Scientist: The target is a four helix bundle protein from Bacteroidota: MASLRDLKKDIKHMVEHFIQECYIHLAYSPPVNTENVMDIISDAIRLRAETLSSLNNPPRGKDRVEQKSYYKTLIGDFYDGIVELTERLNSLSY
The starting minibinder is: MDEIRKKYLEKVKSGELSAEEARKQAAKEVIELAEENGFPPGLLYKAWLAYRDLMREIKRLQQ

In silico complex, binder last:
């Protein structure tokens, strides 16, 4: 498994890139979409924060198998989250 | 990552999978591949970019 530090870097870079795409969308969107895009940005910031917090504070008492499963599920949930946000952004009409 | 994108795009084109089913199955396959390789640096990022491209292609087909 890649180091926890490397994983956190990947998560931060992915969210940063996604938020940059959100701001690009705002540049071309009509004002009616501004609130929706800002909600998407807010949710992306929260997803990053929740994922990083969970990586920093894993549940206690887990054996090695349970801990590995915890990290796999956490990373999968993050990926599902960023994919959903990407879908929300791209569903907005101009 | 590109092979996964191409595979699921073809399944959507043929009608075998809905766009939502393809998204979910592709994401699961990406996470399994990443876990098998120890979550190498940059793999999730490349996977996300390939997914974004898949979504854009599916949207183009539905226009």
């Amino acid at each position: 498994m890649a180091s926890l530090r490397d994983l956190k870097k990947d998560i931060k870079h992915m969210v940063e890139h996604f938020i940059q795409e959100c701001y690009i969308h705002l540049a071309y969107s009509p004002p009616v979409n501004t609130e929706n895009v800002m909600d998407i940005i807010s949710d992306a910031i929260r997803l990053r924060a929740e994922t990083l917090s969970s990586l920093n504070n894993p549940p206690r008492g887990k054996d090695r198998v349970e801990q590995k499963s915890y990290y796999k599920t956490l990373i999968g949930d993050f990926y599902d989250g960023i994919v959903e946000l990407t879908e929300r952004l791209n569903s907005l009409s101009y | 990552m590109d092979e996964i994108r191409k595979k699921y795009l073809e399944k959507v084109k043929s009608g075998e999978l809905s766009a939502e089913e393809a998204r979910k199955q592709a994401a699961k396959e990406v996470i399994e591949l990443a876990e098998e390789n120890g979550f190498p640096p940059g793999l999730l990022y490349k996977a996300w970019l390939a997914y974004r491209d898949l979504m854009r292609e599916i949207k183009r087909l539905q226009q």

Colleague: Structures and outcomes alike come from a model that predicts and scores the interface, with nothing measured in a lab.

Scientist: What does R23->K do in the binder's second helix?

Colleague: It ranks higher and becomes the working design. Lysine keeps the positive charge and the salt bridge to target E87, but gives up arginine's contact with target V83. Target Y79 also trades binder A27 and A47 for binder L44. These shifts don't clearly explain the gain.

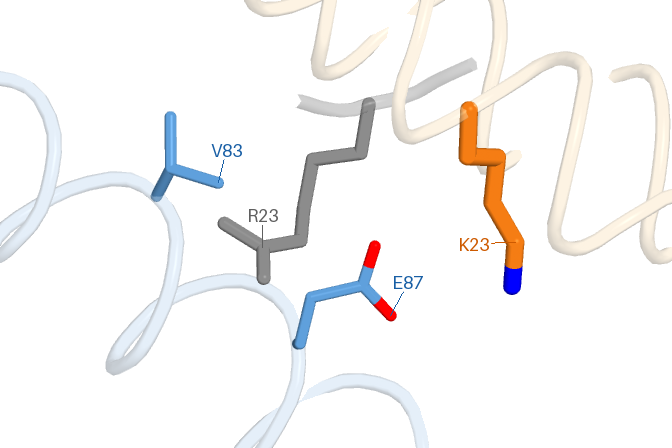
R23->K beside target V83 and E87, with the old side chain gray, the new one orange and target residues blue. Each close-up shows one of several predicted models, with close polar atoms joined by dashes; the description keeps to bonds found in a majority of the models.

Scientist: And V30->A, further along that helix?

Colleague: It is far superior by the score and is carried forward. Valine only grazes target Y79, and alanine makes no lasting contact. However, binder A47 now rests against Y79 and regains its backbone hydrogen bond to it, while binder L44 reaches target F78. The smaller side chain may let the third helix settle closer.

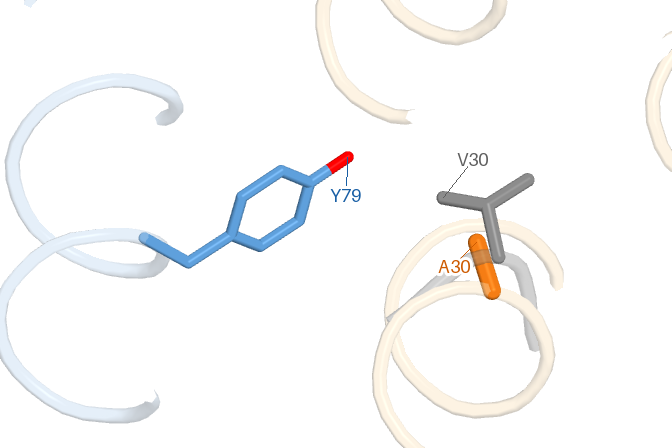
V30->A beside target Y79.

Scientist: How about Y45->W in the third helix?

Colleague: That ranks lower, so tyrosine stays. Both rings lie against target H13, M14 and H17, but tryptophan lacks the hydrogen bond to H17. Its extra surface apparently doesn't compensate.

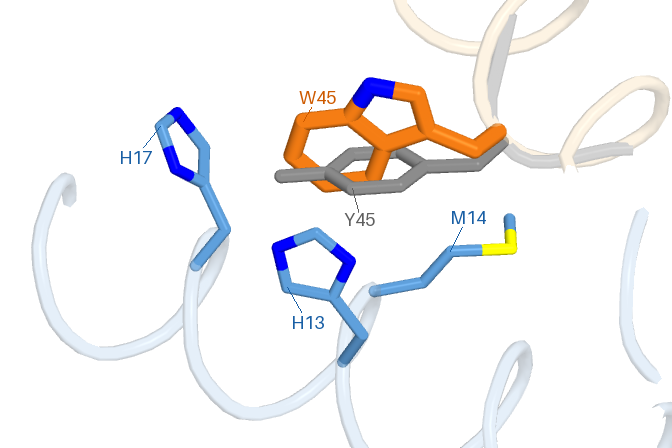
Y45->W with target H13, M14 and H17.

Scientist: What about G38->M in the loop, with M55->H in the third helix?

Colleague: The pair is far inferior by the score. Binder M38 keeps the backbone hydrogen bond to target A2 and adds contact with target M1. But where binder M55 spans target T86, E87 and N90, histidine touches only N90, and binder K23 loses its salt bridge. The shorter, stiffer side chain may be costly, though neither edit is isolated.

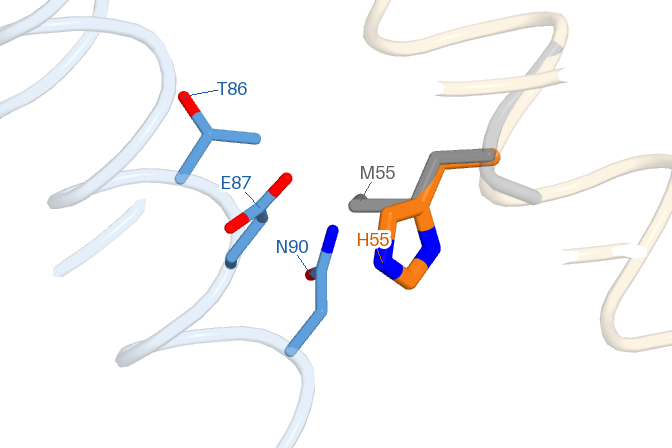
M55->H with target T86, E87 and N90.

Scientist: How does E35->D in the second helix fare with G42->A in the loop?

Colleague: This step ranks far lower. Aspartate preserves the salt bridge to target K72, but alanine merely brushes target D10, to which glycine's backbone hydrogen bonds. Binder G38 also loses its bond to target A2, and binder K23 its salt bridge. The loop may be displaced, and either edit could contribute.

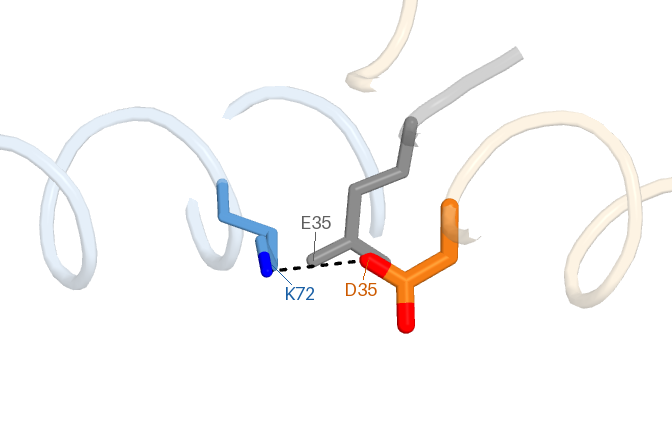
E35->D beside target K72.

Scientist: And F39->V in the loop, with W48->N in the third helix?

Colleague: They are computed to be highly unfavorable. In the working design, F39 touches target I75, while binder W48 covers target M14, H17, F18 and I82 and hydrogen bonds to target T86. The variant can't be placed reliably, so its contacts are unknown. Removing both aromatic side chains plausibly leaves this largely hydrophobic face poorly covered.

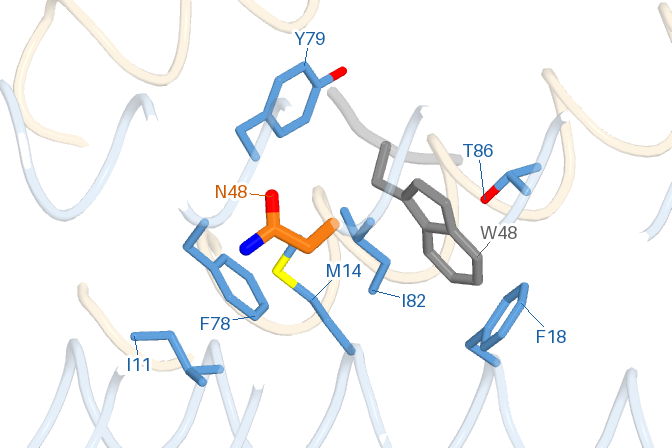
W48->N laid onto the earlier design's pose, with target residues including M14, F18, I82 and T86.

Scientist: What does G42->R do alone?

Colleague: It ranks far below the working design. The backbone hydrogen bond to target D10 survives, and only binder L44's contact with target F78 disappears, which hardly explains the drop. Glycine allows backbone angles that other residues resist, and this loop may need them.

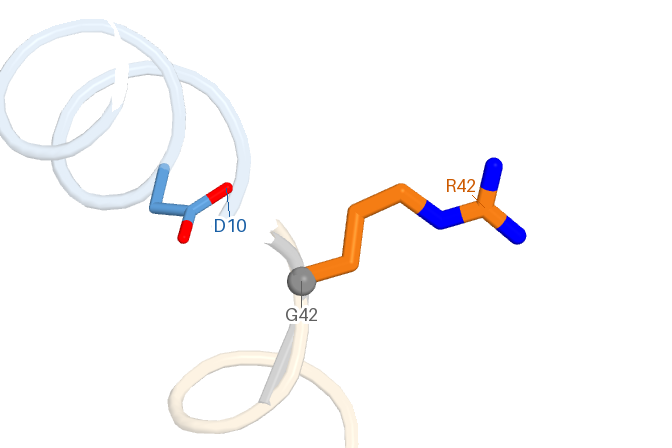
G42->R beside target D10.

Scientist: Suppose K23->R comes with L44->S, early in the third helix?

Colleague: The result is far inferior by the score. Binder K23 pairs with target E87, and binder L44 nestles among target M14, I75, F78 and Y79, but the variant has no dependable docking. Arginine already ranks below lysine, and a small, polar serine probably adds to the cost by vacating that hydrophobic pocket.

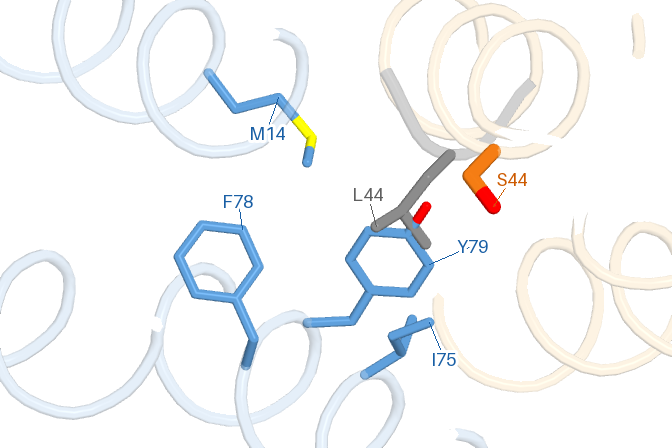
L44->S among target M14, I75, F78 and Y79.

Scientist: What happens with G42->Q plus A47->L in the third helix?

Colleague: That combination ranks far lower. The model can't settle on a placement. Both original residues hydrogen bond through their backbones, binder G42 to target D10 and binder A47 to target Y79. Larger side chains might distort the loop or crowd the helix, but their effects can't be separated.

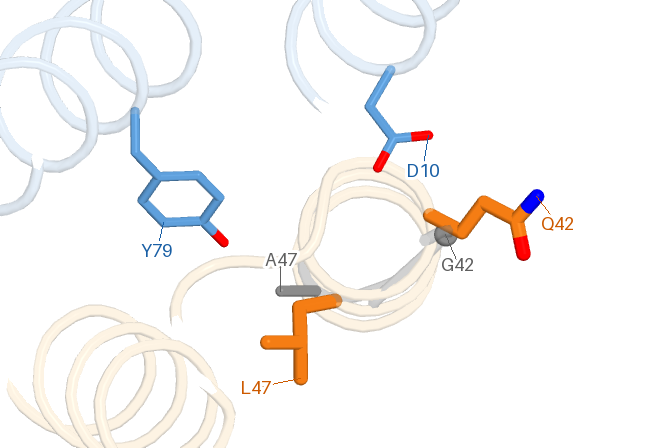
A47->L and G42->Q laid onto the earlier design's pose, with target D10 and Y79.

Scientist: And I31->K in the second helix?

Colleague: It ranks about level, so isoleucine stays. Lysine keeps the contact with target Y79, reaches target G76 and forms a salt bridge with target D80. Meanwhile, binder L44 loses target I75 and F78, and binder R52 loses target T86. The gains and losses may cancel.

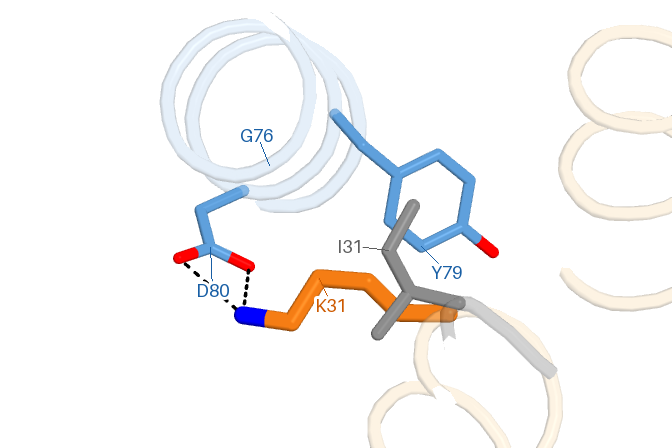
I31->K with target G76, Y79 and D80.

Scientist: How do G42->N and W48->Y do together?

Colleague: They are computed to be strongly unfavorable. The predicted arrangement is too uncertain to show whether the bonds to target D10 and T86 survive. Tyrosine is aromatic but smaller than tryptophan, and may cover target M14, F18 and I82 less well. Losing the loop glycine could also account for the drop.

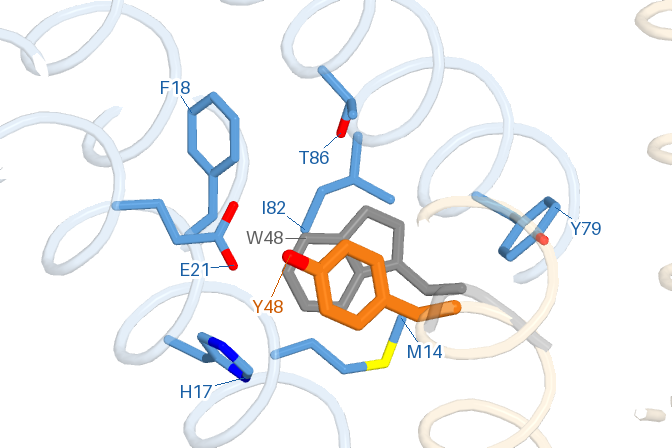
W48->Y laid onto the earlier design's pose, with target residues including M14, H17, F18, I82 and T86.

Scientist: What about A47->M by itself?

Colleague: It is inferior by the score. Methionine retains alanine's contact and backbone hydrogen bond with target Y79, while binder K23 sits less snugly against target E87. Extra bulk may nudge the helices, though the contacts say little.

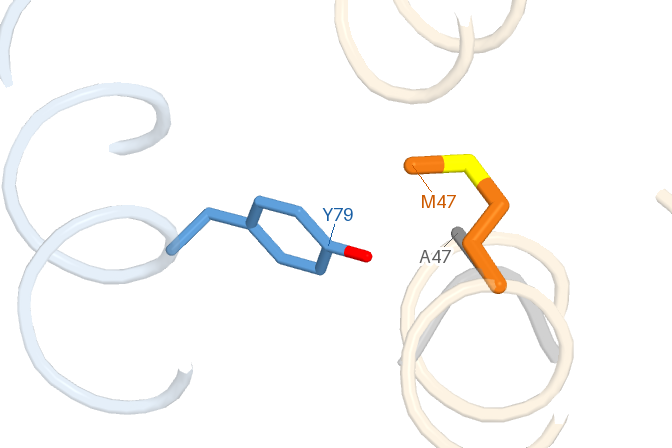
A47->M beside target Y79.

Scientist: And G38->M with W48->L?

Colleague: This step ranks far lower. No trustworthy complex emerges. Leucine is hydrophobic, but has neither tryptophan's broad ring nor a side-chain donor for target T86. Methionine might also disturb the loop where binder G38 bonds to target A2, so the cause remains open.

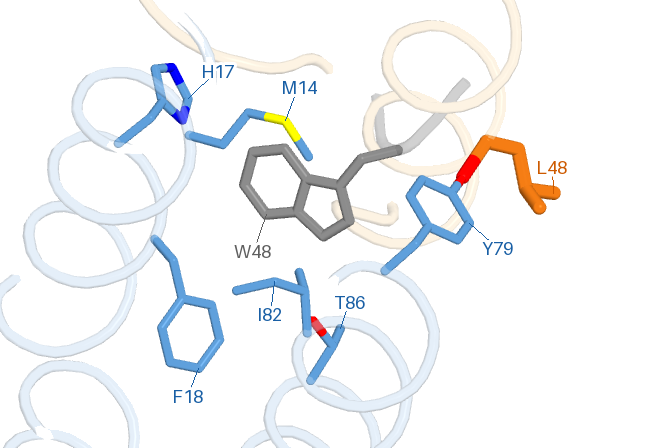
W48->L with target M14, H17, F18, Y79, I82 and T86.

Scientist: What if I31->Q accompanies A47->M?

Colleague: Together they are far inferior to the working design. Binder M47 still holds target Y79, but glutamine only skims target G76, Y79 and D80, whereas isoleucine rests on Y79. Binder K23 loses its salt bridge, and binder Y45 loses target H13. The drop exceeds that of A47->M alone, suggesting that glutamine adds a cost in this pairing.

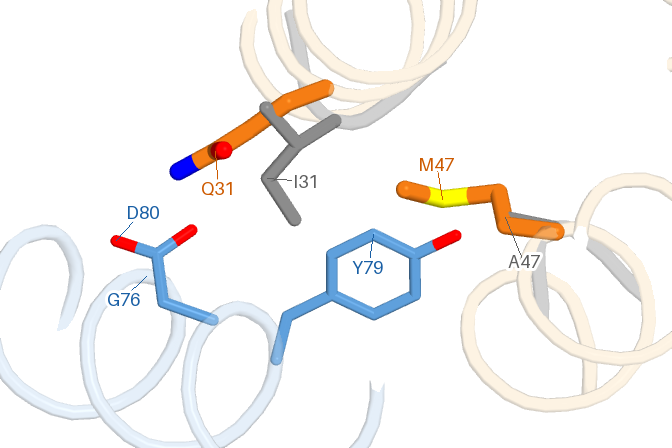
A47->M and I31->Q with target G76, Y79 and D80.

Scientist: How about M55->H and K59->T, both in the third helix?

Colleague: They are computed to be very unfavorable. Histidine keeps target E87 and N90 but loses target T86. Threonine, probably too short, lacks lysine's hydrogen bond to the backbone of target N90. Binder K23's salt bridge goes too, so this end of the interface seems to loosen, through either edit or both.

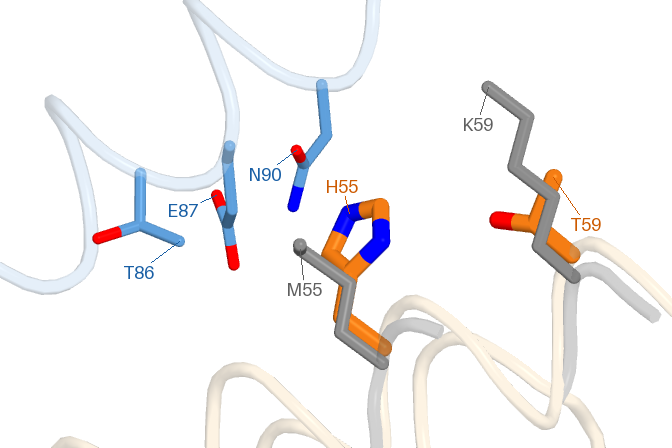
M55->H and K59->T with target T86, E87 and N90.

Scientist: And I31->F with Y45->H?

Colleague: The pair ranks higher and joins the working design. Phenylalanine extends isoleucine's contact with target Y79 to target I75 and G76. Histidine keeps tyrosine's contacts with target H13, M14 and H17, including the hydrogen bond. Binder L49 gains target H17, and the backbone bond to target Y79 passes from binder A47 to A27, though binder E35 loses its salt bridge. Broader coverage may explain the gain, but neither edit can take sole credit.

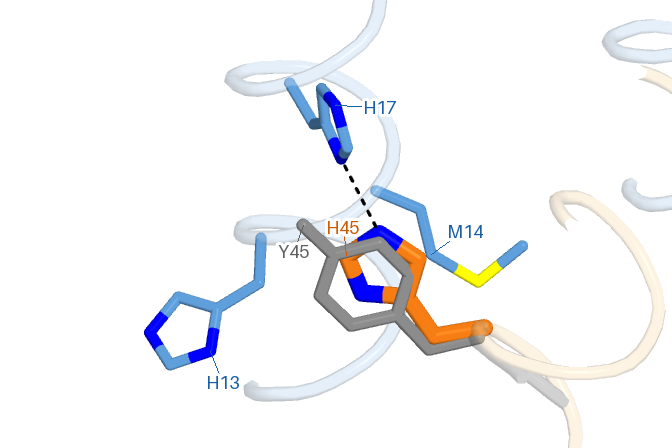
Y45->H with target H13, M14 and H17.

Scientist: Which design ranks highest overall?

Colleague: The one carrying R23->K, V30->A, I31->F and Y45->H, which ranks far above the start and has a confidently predicted interface: MDEIRKKYLEKVKSGELSAEEAKKQAAKEAFELAEENGFPPGLLHKAWLAYRDLMREIKRLQQ

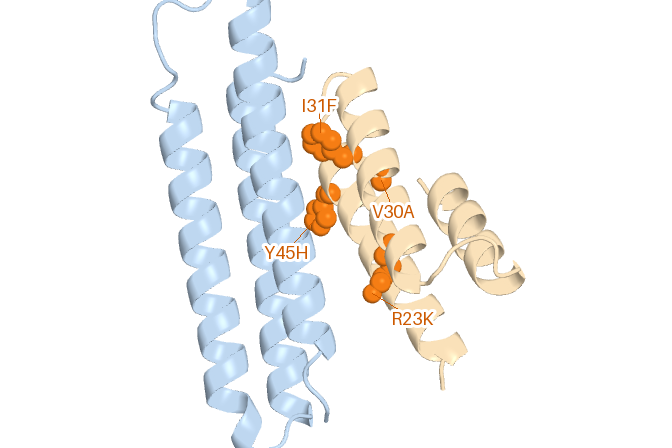
The final complex, with the target pale blue, the binder pale orange and side chains that differ from the start as orange spheres.

Scientist: So what does this target want from a binder?

Colleague: The predictions favor a hydrophobic center, with binder L44 against target M14, I75 and Y79, and binder W48 across target M14, H17, F18 and I82. Beside it, they favor the combination of binder F31 over target Y79 and a ring at binder position 45 that hydrogen bonds to target H17. Binder positions 30 and 47 do best as alanine, and 42 as glycine.

At the edges, the favored design meets acidic residues with positive charges: binder K23 at target E87, and binder R52 and R56 at target E21. The binder's long M55 and K59 reach target N90.

The predictions disfavor replacing binder G42, adding bulk at 47 or putting tryptophan at 45. Shrinking binder L44 or W48 and placing histidine at 55 also look worth avoiding, though that evidence comes only from paired edits.